# Mutations in a minibinder against an anti-sigma factor antagonist from Acidobacteriota

Target sequence: MSPRREKRNTVALEITLREQGDVTILDLNGRATIGLGNDLLNAKLRQVVDSGAKKLLINLAGMTQIDSSGISSVVRTFVTMERSNGSLKLLSPLGRVKEVLAVTRLLAAIPTFEDEAKALASFR

Starting binder sequence: MSEEERETEGMELLEEARVVVPKDGKKYVLAPRIFRKPDGSLKAITRVNVYDAETGELLNSVKAAEGESPEDIDFNDEFYEKIIKAEEEQ

Predicted starting complex, target first:
Amino acid sequence: MSPRREKRNTVALEITLREQGDVTILDLNGRATIGLGNDLLNAKLRQVVDSGAKKLLINLAGMTQIDSSGISSVVRTFVTMERSNGSLKLLSPLGRVKEVLAVTRLLAAIPTFEDEAKALASFR
Amino acid sequence: MSEEERETEGMELLEEARVVVPKDGKKYVLAPRIFRKPDGSLKAITRVNVYDAETGELLNSVKAAEGESPEDIDFNDEFYEKIIKAEEEQ
Repeated sequence: MSPRREKRNTVALEITLREQGDVTILDLNGRATIGLGNDLLNAKLRQVVDSGAKKLLINLAGMTQIDSSGISSVVRTFVTMERSNGSLKLLSPLGRVKEVLAVTRLLAAIPTFEDEAKALASFR
Repeated sequence: MSEEERETEGMELLEEARVVVPKDGKKYVLAPRIFRKPDGSLKAITRVNVYDAETGELLNSVKAAEGESPEDIDFNDEFYEKIIKAEEEQ
């Protein structure tokens, strides 16, 4: 018997906030594409900057897709952090997300790590 | 039936997202959602559920923001502080 198709109750993007010492970590799960996912990502990044965070690590391991709007949000946040003597770094971009970041040359511009412990150590 | 189910009865959920903030033995889950009303217009609701981080029990559920567009969805540190303060005063 085939499962009956039901209305999807799927979260487009889930953001989990963590802190390790003075490093703010955002664990992103899902998609940052047109719609609520991009709005949520942009609003949360702005909130972190406005709260005075100086060390921001974006964990991309659970992110399956990011479009130009999501990329713009990350780039804008990176620039804003640098201007305020803070820093933004990336953790574990995979698959399609990694390809997009490489093509846009962001992996060369923003410090990117595959290991959380090394990423955290880099902020010292 | 949850309060949100009553409040959104007859509406269609179009989009949702989630922010999870573990803090001081609790887990704050913000759920911004966009609904379509029966008349075709939109409703944006952000609700916060507060869970005991150890047991997973739902401790509180409050409506934190409401509006007619996605731009009315707001969640920030000031918002969290209001939720925390309201819990302490109960």

All structures and binding outcomes described here were computed, not measured.

## The second strand and the loops

The first design carried P32L, in the binder's second strand, and was predicted to bind much more tightly than the starting sequence. Proline had rested against target L36, whereas leucine only grazed it, and binder V19 lost its contact with target K44. These contacts do not explain the gain; leucine may simply suit a strand better than proline, which lacks a backbone NH. This design became the running best.

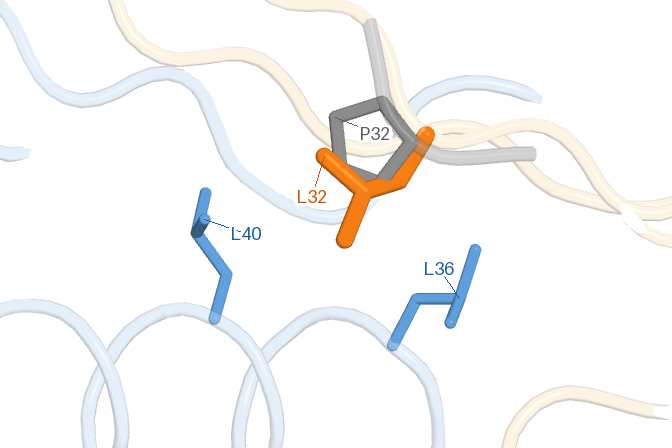
P32L near target L36 and L40, with the old side chain in gray, the new one in orange and target residues in blue. Here and below, any dashes link polar atoms that lie close in one sampled model; a bond that most other predictions lack is treated as absent in the text.

With the loop mutation F75S, predicted binding was weaker than for the running best. Phenylalanine had lain against target D39, while serine scarcely reached target A43. A small polar side chain probably covered too little of this target helix.

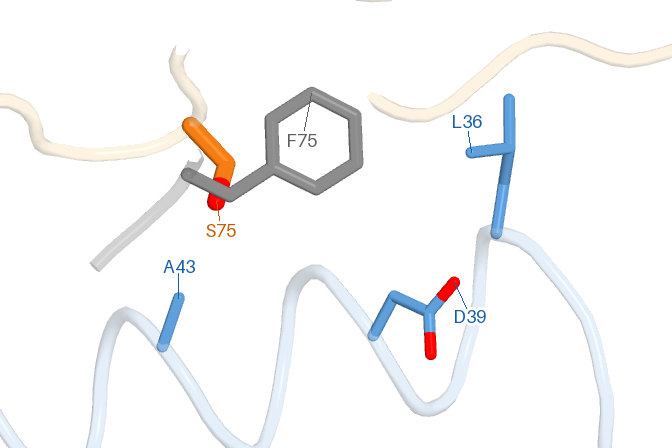
F75S with target L36, D39 and A43.

P38E, in another loop, left predicted binding about the same and was not kept. Neither proline nor glutamate made a lasting contact with the target.

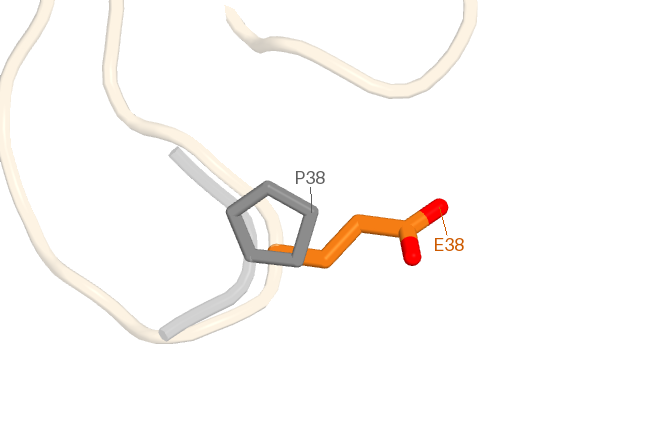
P38E, with no target residue close enough to be drawn.

## The first strand and the second helix

The L13N design was predicted to bind about as tightly as the running best. Asparagine sat against target T10 as leucine had, suggesting that this first-strand position did not require a hydrophobic side chain. Leucine was retained.

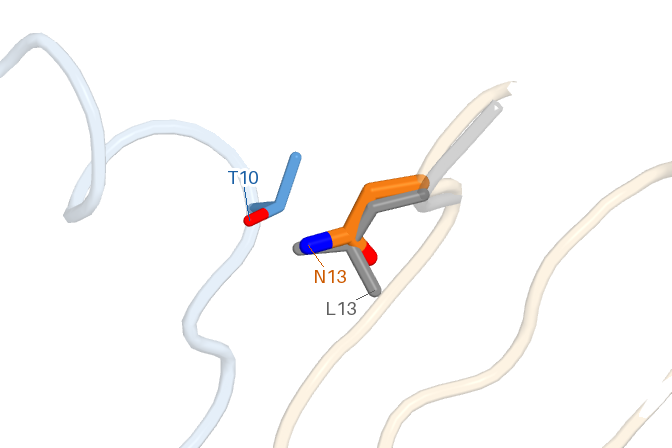
Binder mutation L13N with target T10.

Y80A, in the binder's second helix, also made little predicted difference and was set aside. Tyrosine had only brushed target Q47, so little was lost when alanine made no steady contact.

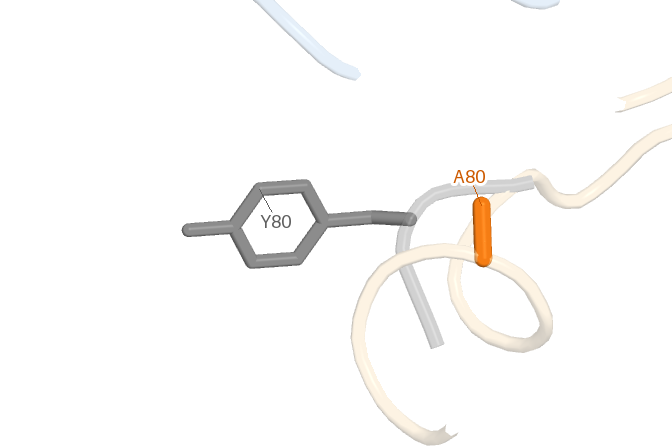
Y80A, with the old binder laid onto the new pose and no target residue close enough to be drawn.

The first-strand mutation E15I gave a design predicted to bind far more weakly. Glutamate had packed against target A12 and L36 and formed a hydrogen bond to the L36 backbone. With isoleucine, the binder could not be placed reliably on the target, so its contacts were unknown. A hydrocarbon side chain cannot make that hydrogen bond, which may account for the loss.

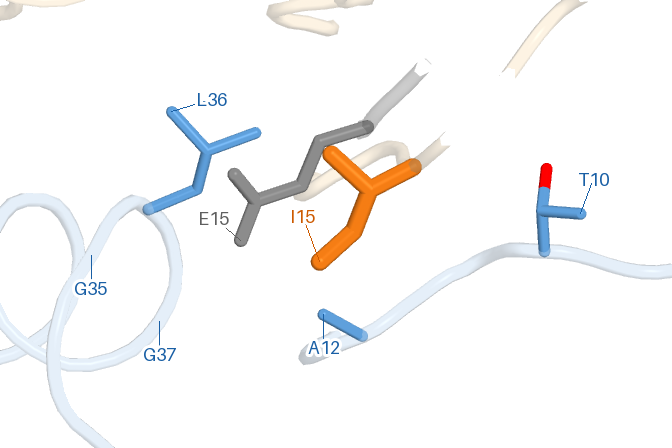
E15I with target T10, A12, G35, L36 and G37.

Y80F was predicted to tighten binding and joined P32L in the running best. Tyrosine's marginal contact with target Q47 disappeared, and phenylalanine formed no stable replacement, leaving the gain unexplained by the interface. Since alanine had brought no benefit, keeping the ring while removing its hydroxyl may have helped packing within the binder.

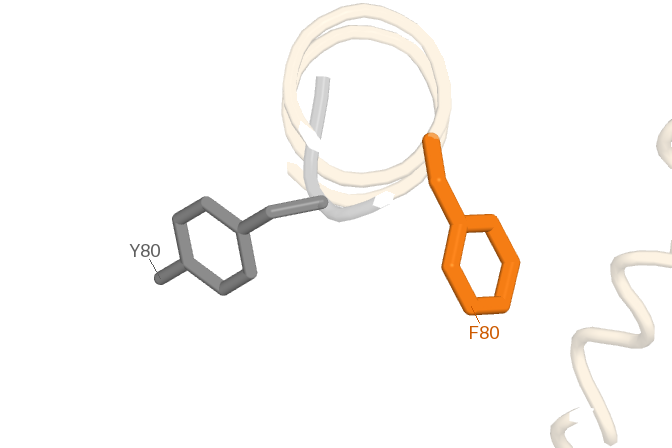
Y80F, with the old binder laid onto the new pose and no target residue close enough to be drawn.

## The paired strands and the neighboring target helix

The design with R18W, in the first strand, was predicted to bind more weakly than the running best. Both residues made backbone hydrogen bonds with target L13 and I15, pairing the binder and target strands, and both lay against target E14. Tryptophan added packing on target V11 but replaced arginine's salt bridge to E14 with a hydrogen bond. The charge pair was probably worth more than the added surface.

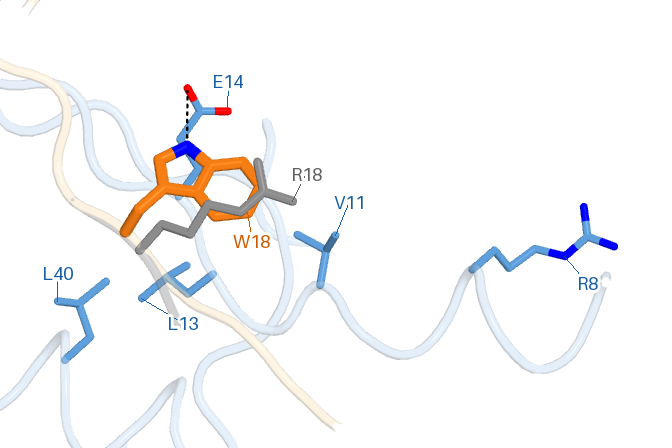
R18W with target R8, V11, L13, E14 and L40.

At the next position, V19D had little effect on predicted binding and was not adopted. Valine had packed against target L40, whereas aspartate lay against target K44 and formed a salt bridge with it. Binder E15 also gained a salt bridge to target R31 but lost its hydrogen bond to the target L36 backbone. The gains and losses may have roughly cancelled.

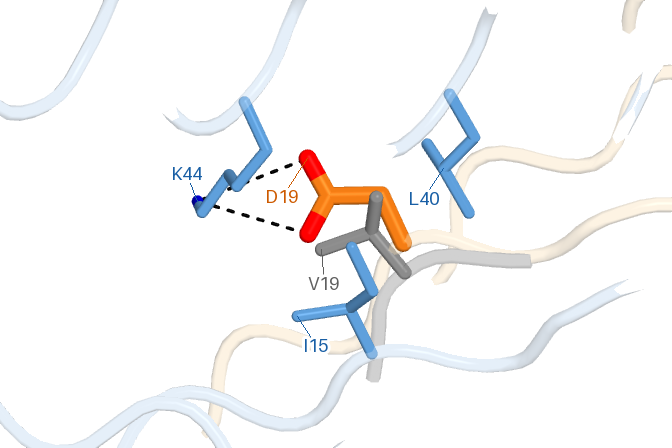
V19D with target I15, L40 and K44.

E15V was predicted to bind much more weakly. As with isoleucine, no dependable binding arrangement emerged to compare with glutamate's packing on target A12 and L36. Branched side chains like valine generally favor strands, but this one could not supply the hydrogen bond to the L36 backbone.

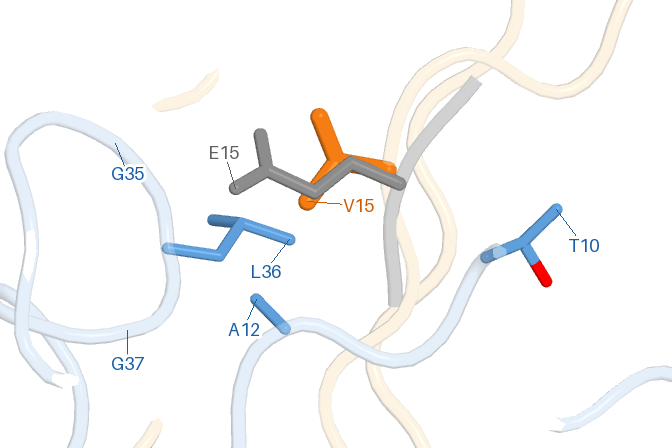
E15V laid onto the earlier design's pose, with target T10, A12, G35, L36 and G37.

For V19F, the prediction was tighter binding. In place of valine's contact with target L40, the ring packed against target I15, L17 and K44, plausibly filling the space between the target's strand and helix better than valine or aspartate. Contact with target L36 was also gained by binder I73 and lost by binder L32. The running best now carried V19F/P32L/Y80F.

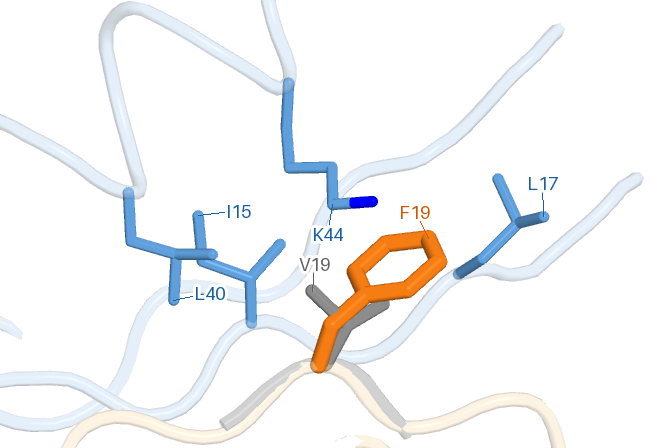
V19F with target I15, L17, L40 and K44.

D77E, in the binder's second helix, weakened predicted binding. Glutamate preserved aspartate's salt bridge to target K44 and added packing against target Q47, so the contacts offered no clear reason. The longer, more flexible side chain may have been costlier to hold in place.

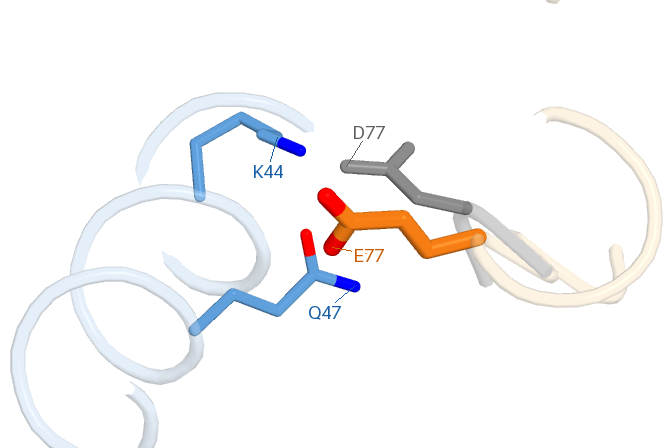
D77E with target K44 and Q47.

## Around the target loops

The second-strand mutation I34L was predicted to make the binder bind more weakly. Isoleucine had packed against target L36, which leucine hardly reached, and binder E15 lost its contact with target G35. Because the two side chains are isomers, shape probably mattered more than hydrophobicity.

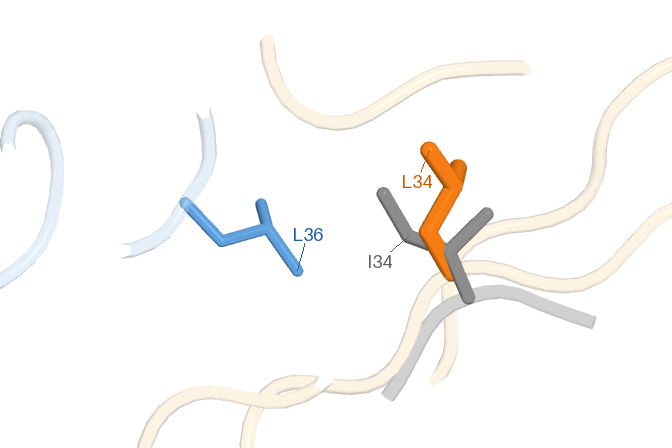
I34L with target L36.

The charge reversal E15K also led to weaker predicted binding. Glutamate had contacted target G35 and L36; lysine lay against target A12 and L36, lacked the hydrogen bond to the L36 backbone and brought a positive charge near target R31. Elsewhere, binder L32 and D77 gained packing on target L36 and Q47, respectively, while binder E16 lost contact with target V11. Repulsion may have contributed, but the inability to accept a hydrogen bond was common to lysine, valine and isoleucine.

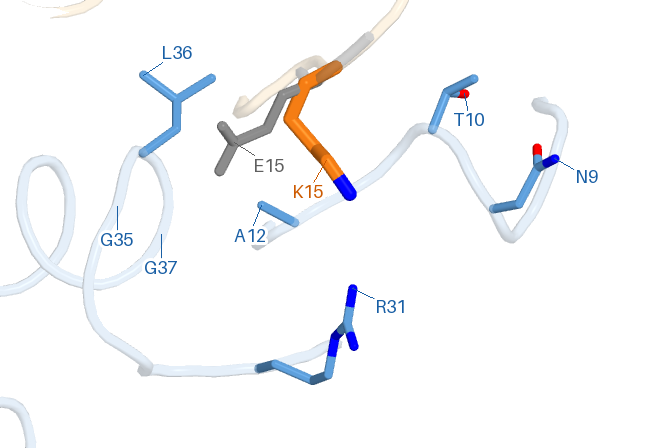
E15K with target N9, T10, A12, R31, G35, L36 and G37.

## The ends of the first strand

With E16L, the binder was predicted to bind more weakly than the running best. Leucine kept the packing on target V11 and the backbone hydrogen bond with target A12, but the backbone bond with target T10 was lost. The mutation may have loosened this end of the strand pairing.

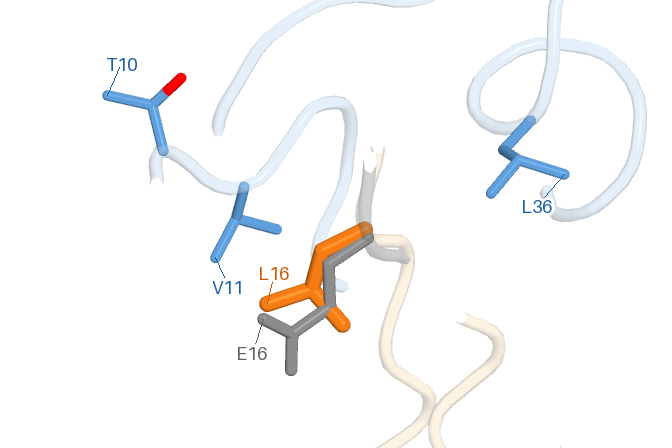
E16L with target T10, V11 and L36.

At the other end, P22I reduced predicted binding as well. Proline had rested on target T16, whereas isoleucine had no persistent partner. Binder E15 and I73 lost their respective contacts with target G35 and L36, although binder L32 regained L36. Proline's rigid ring may have helped position the strand.

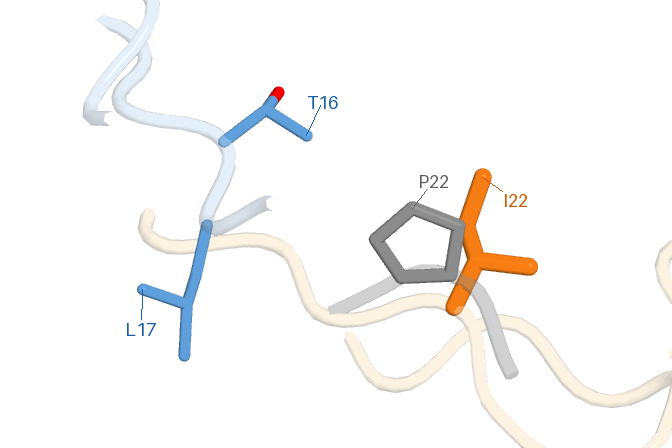
P22I with target T16 and L17.

Predicted binding was essentially unchanged by binder L13M, which was not carried forward. Methionine touched target T10 more lightly than leucine had, suggesting that this contact contributed little.

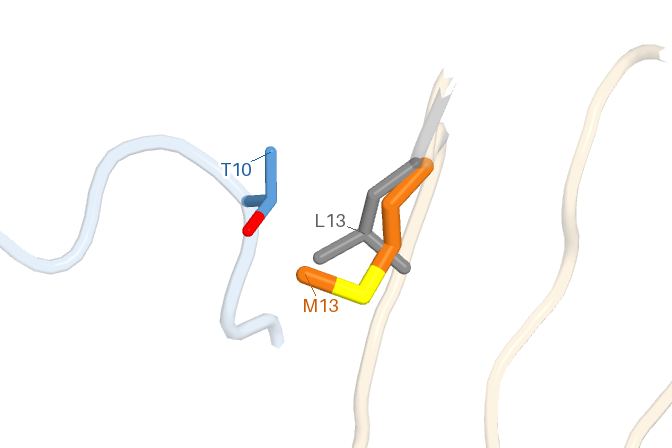
Binder mutation L13M with target T10.

Binder L13I was likewise predicted to bind about as tightly as the running best. Isoleucine preserved leucine's packing on target T10, in keeping with a tolerant position, and leucine stayed.

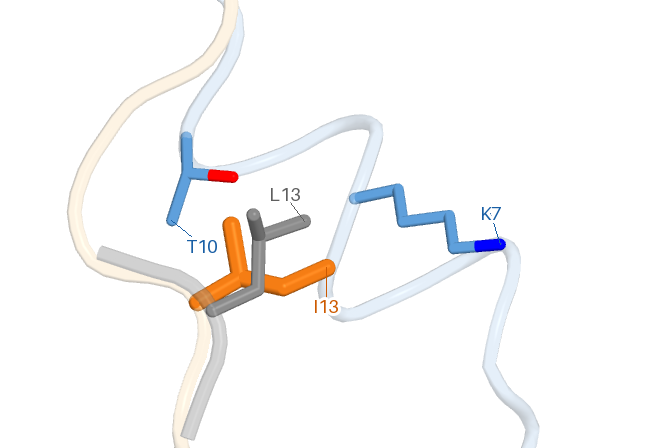
Binder mutation L13I with target K7 and T10.

## The interface as a whole

The best design overall was V19F/P32L/Y80F. It had a confidently modelled interface and was predicted to bind far more tightly than the starting binder.

Final binder sequence: MSEEERETEGMELLEEARFVVPKDGKKYVLALRIFRKPDGSLKAITRVNVYDAETGELLNSVKAAEGESPEDIDFNDEFFEKIIKAEEEQ

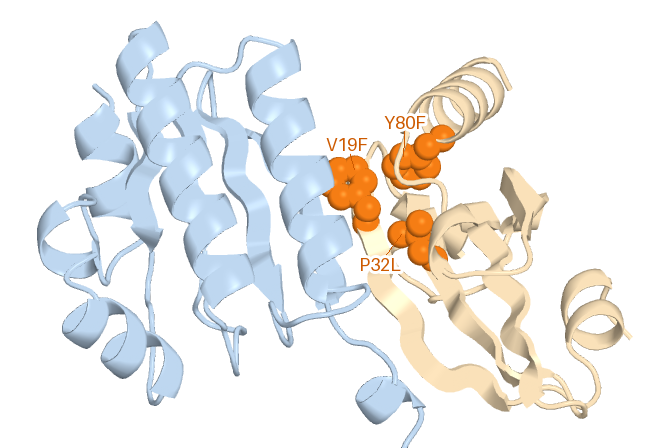
The whole final complex, with the target in pale blue, the binder in pale orange and side chains that differ from the start as orange spheres.

The predictions favored a binder strand paired with target residues 10 to 17 through the backbones of binder E16, R18 and V20. Along that strand, they favored glutamate at 15 to accept a hydrogen bond from the target L36 backbone, arginine at 18 opposite target E14, an aromatic ring at 19 against target I15, L17 and K44, and proline at 22 on target T16. Beyond it, the preferred binder residues were isoleucine at 34 against target L36, phenylalanine at 75 over target D39, L40 and A43, and a short acidic side chain at 77 facing target K44.

Leucine at binder position 32 and phenylalanine at 80 improved predicted binding without steady target contacts in the final model, possibly by supporting the fold. Positions 13 and 38 tolerated the substitutions tried. The predictions argued most strongly against branched hydrophobic residues at 15. They also disfavored lysine there, leucine at 16, tryptophan at 18, isoleucine at 22, serine at 75, and even the conservative mutations I34L and D77E.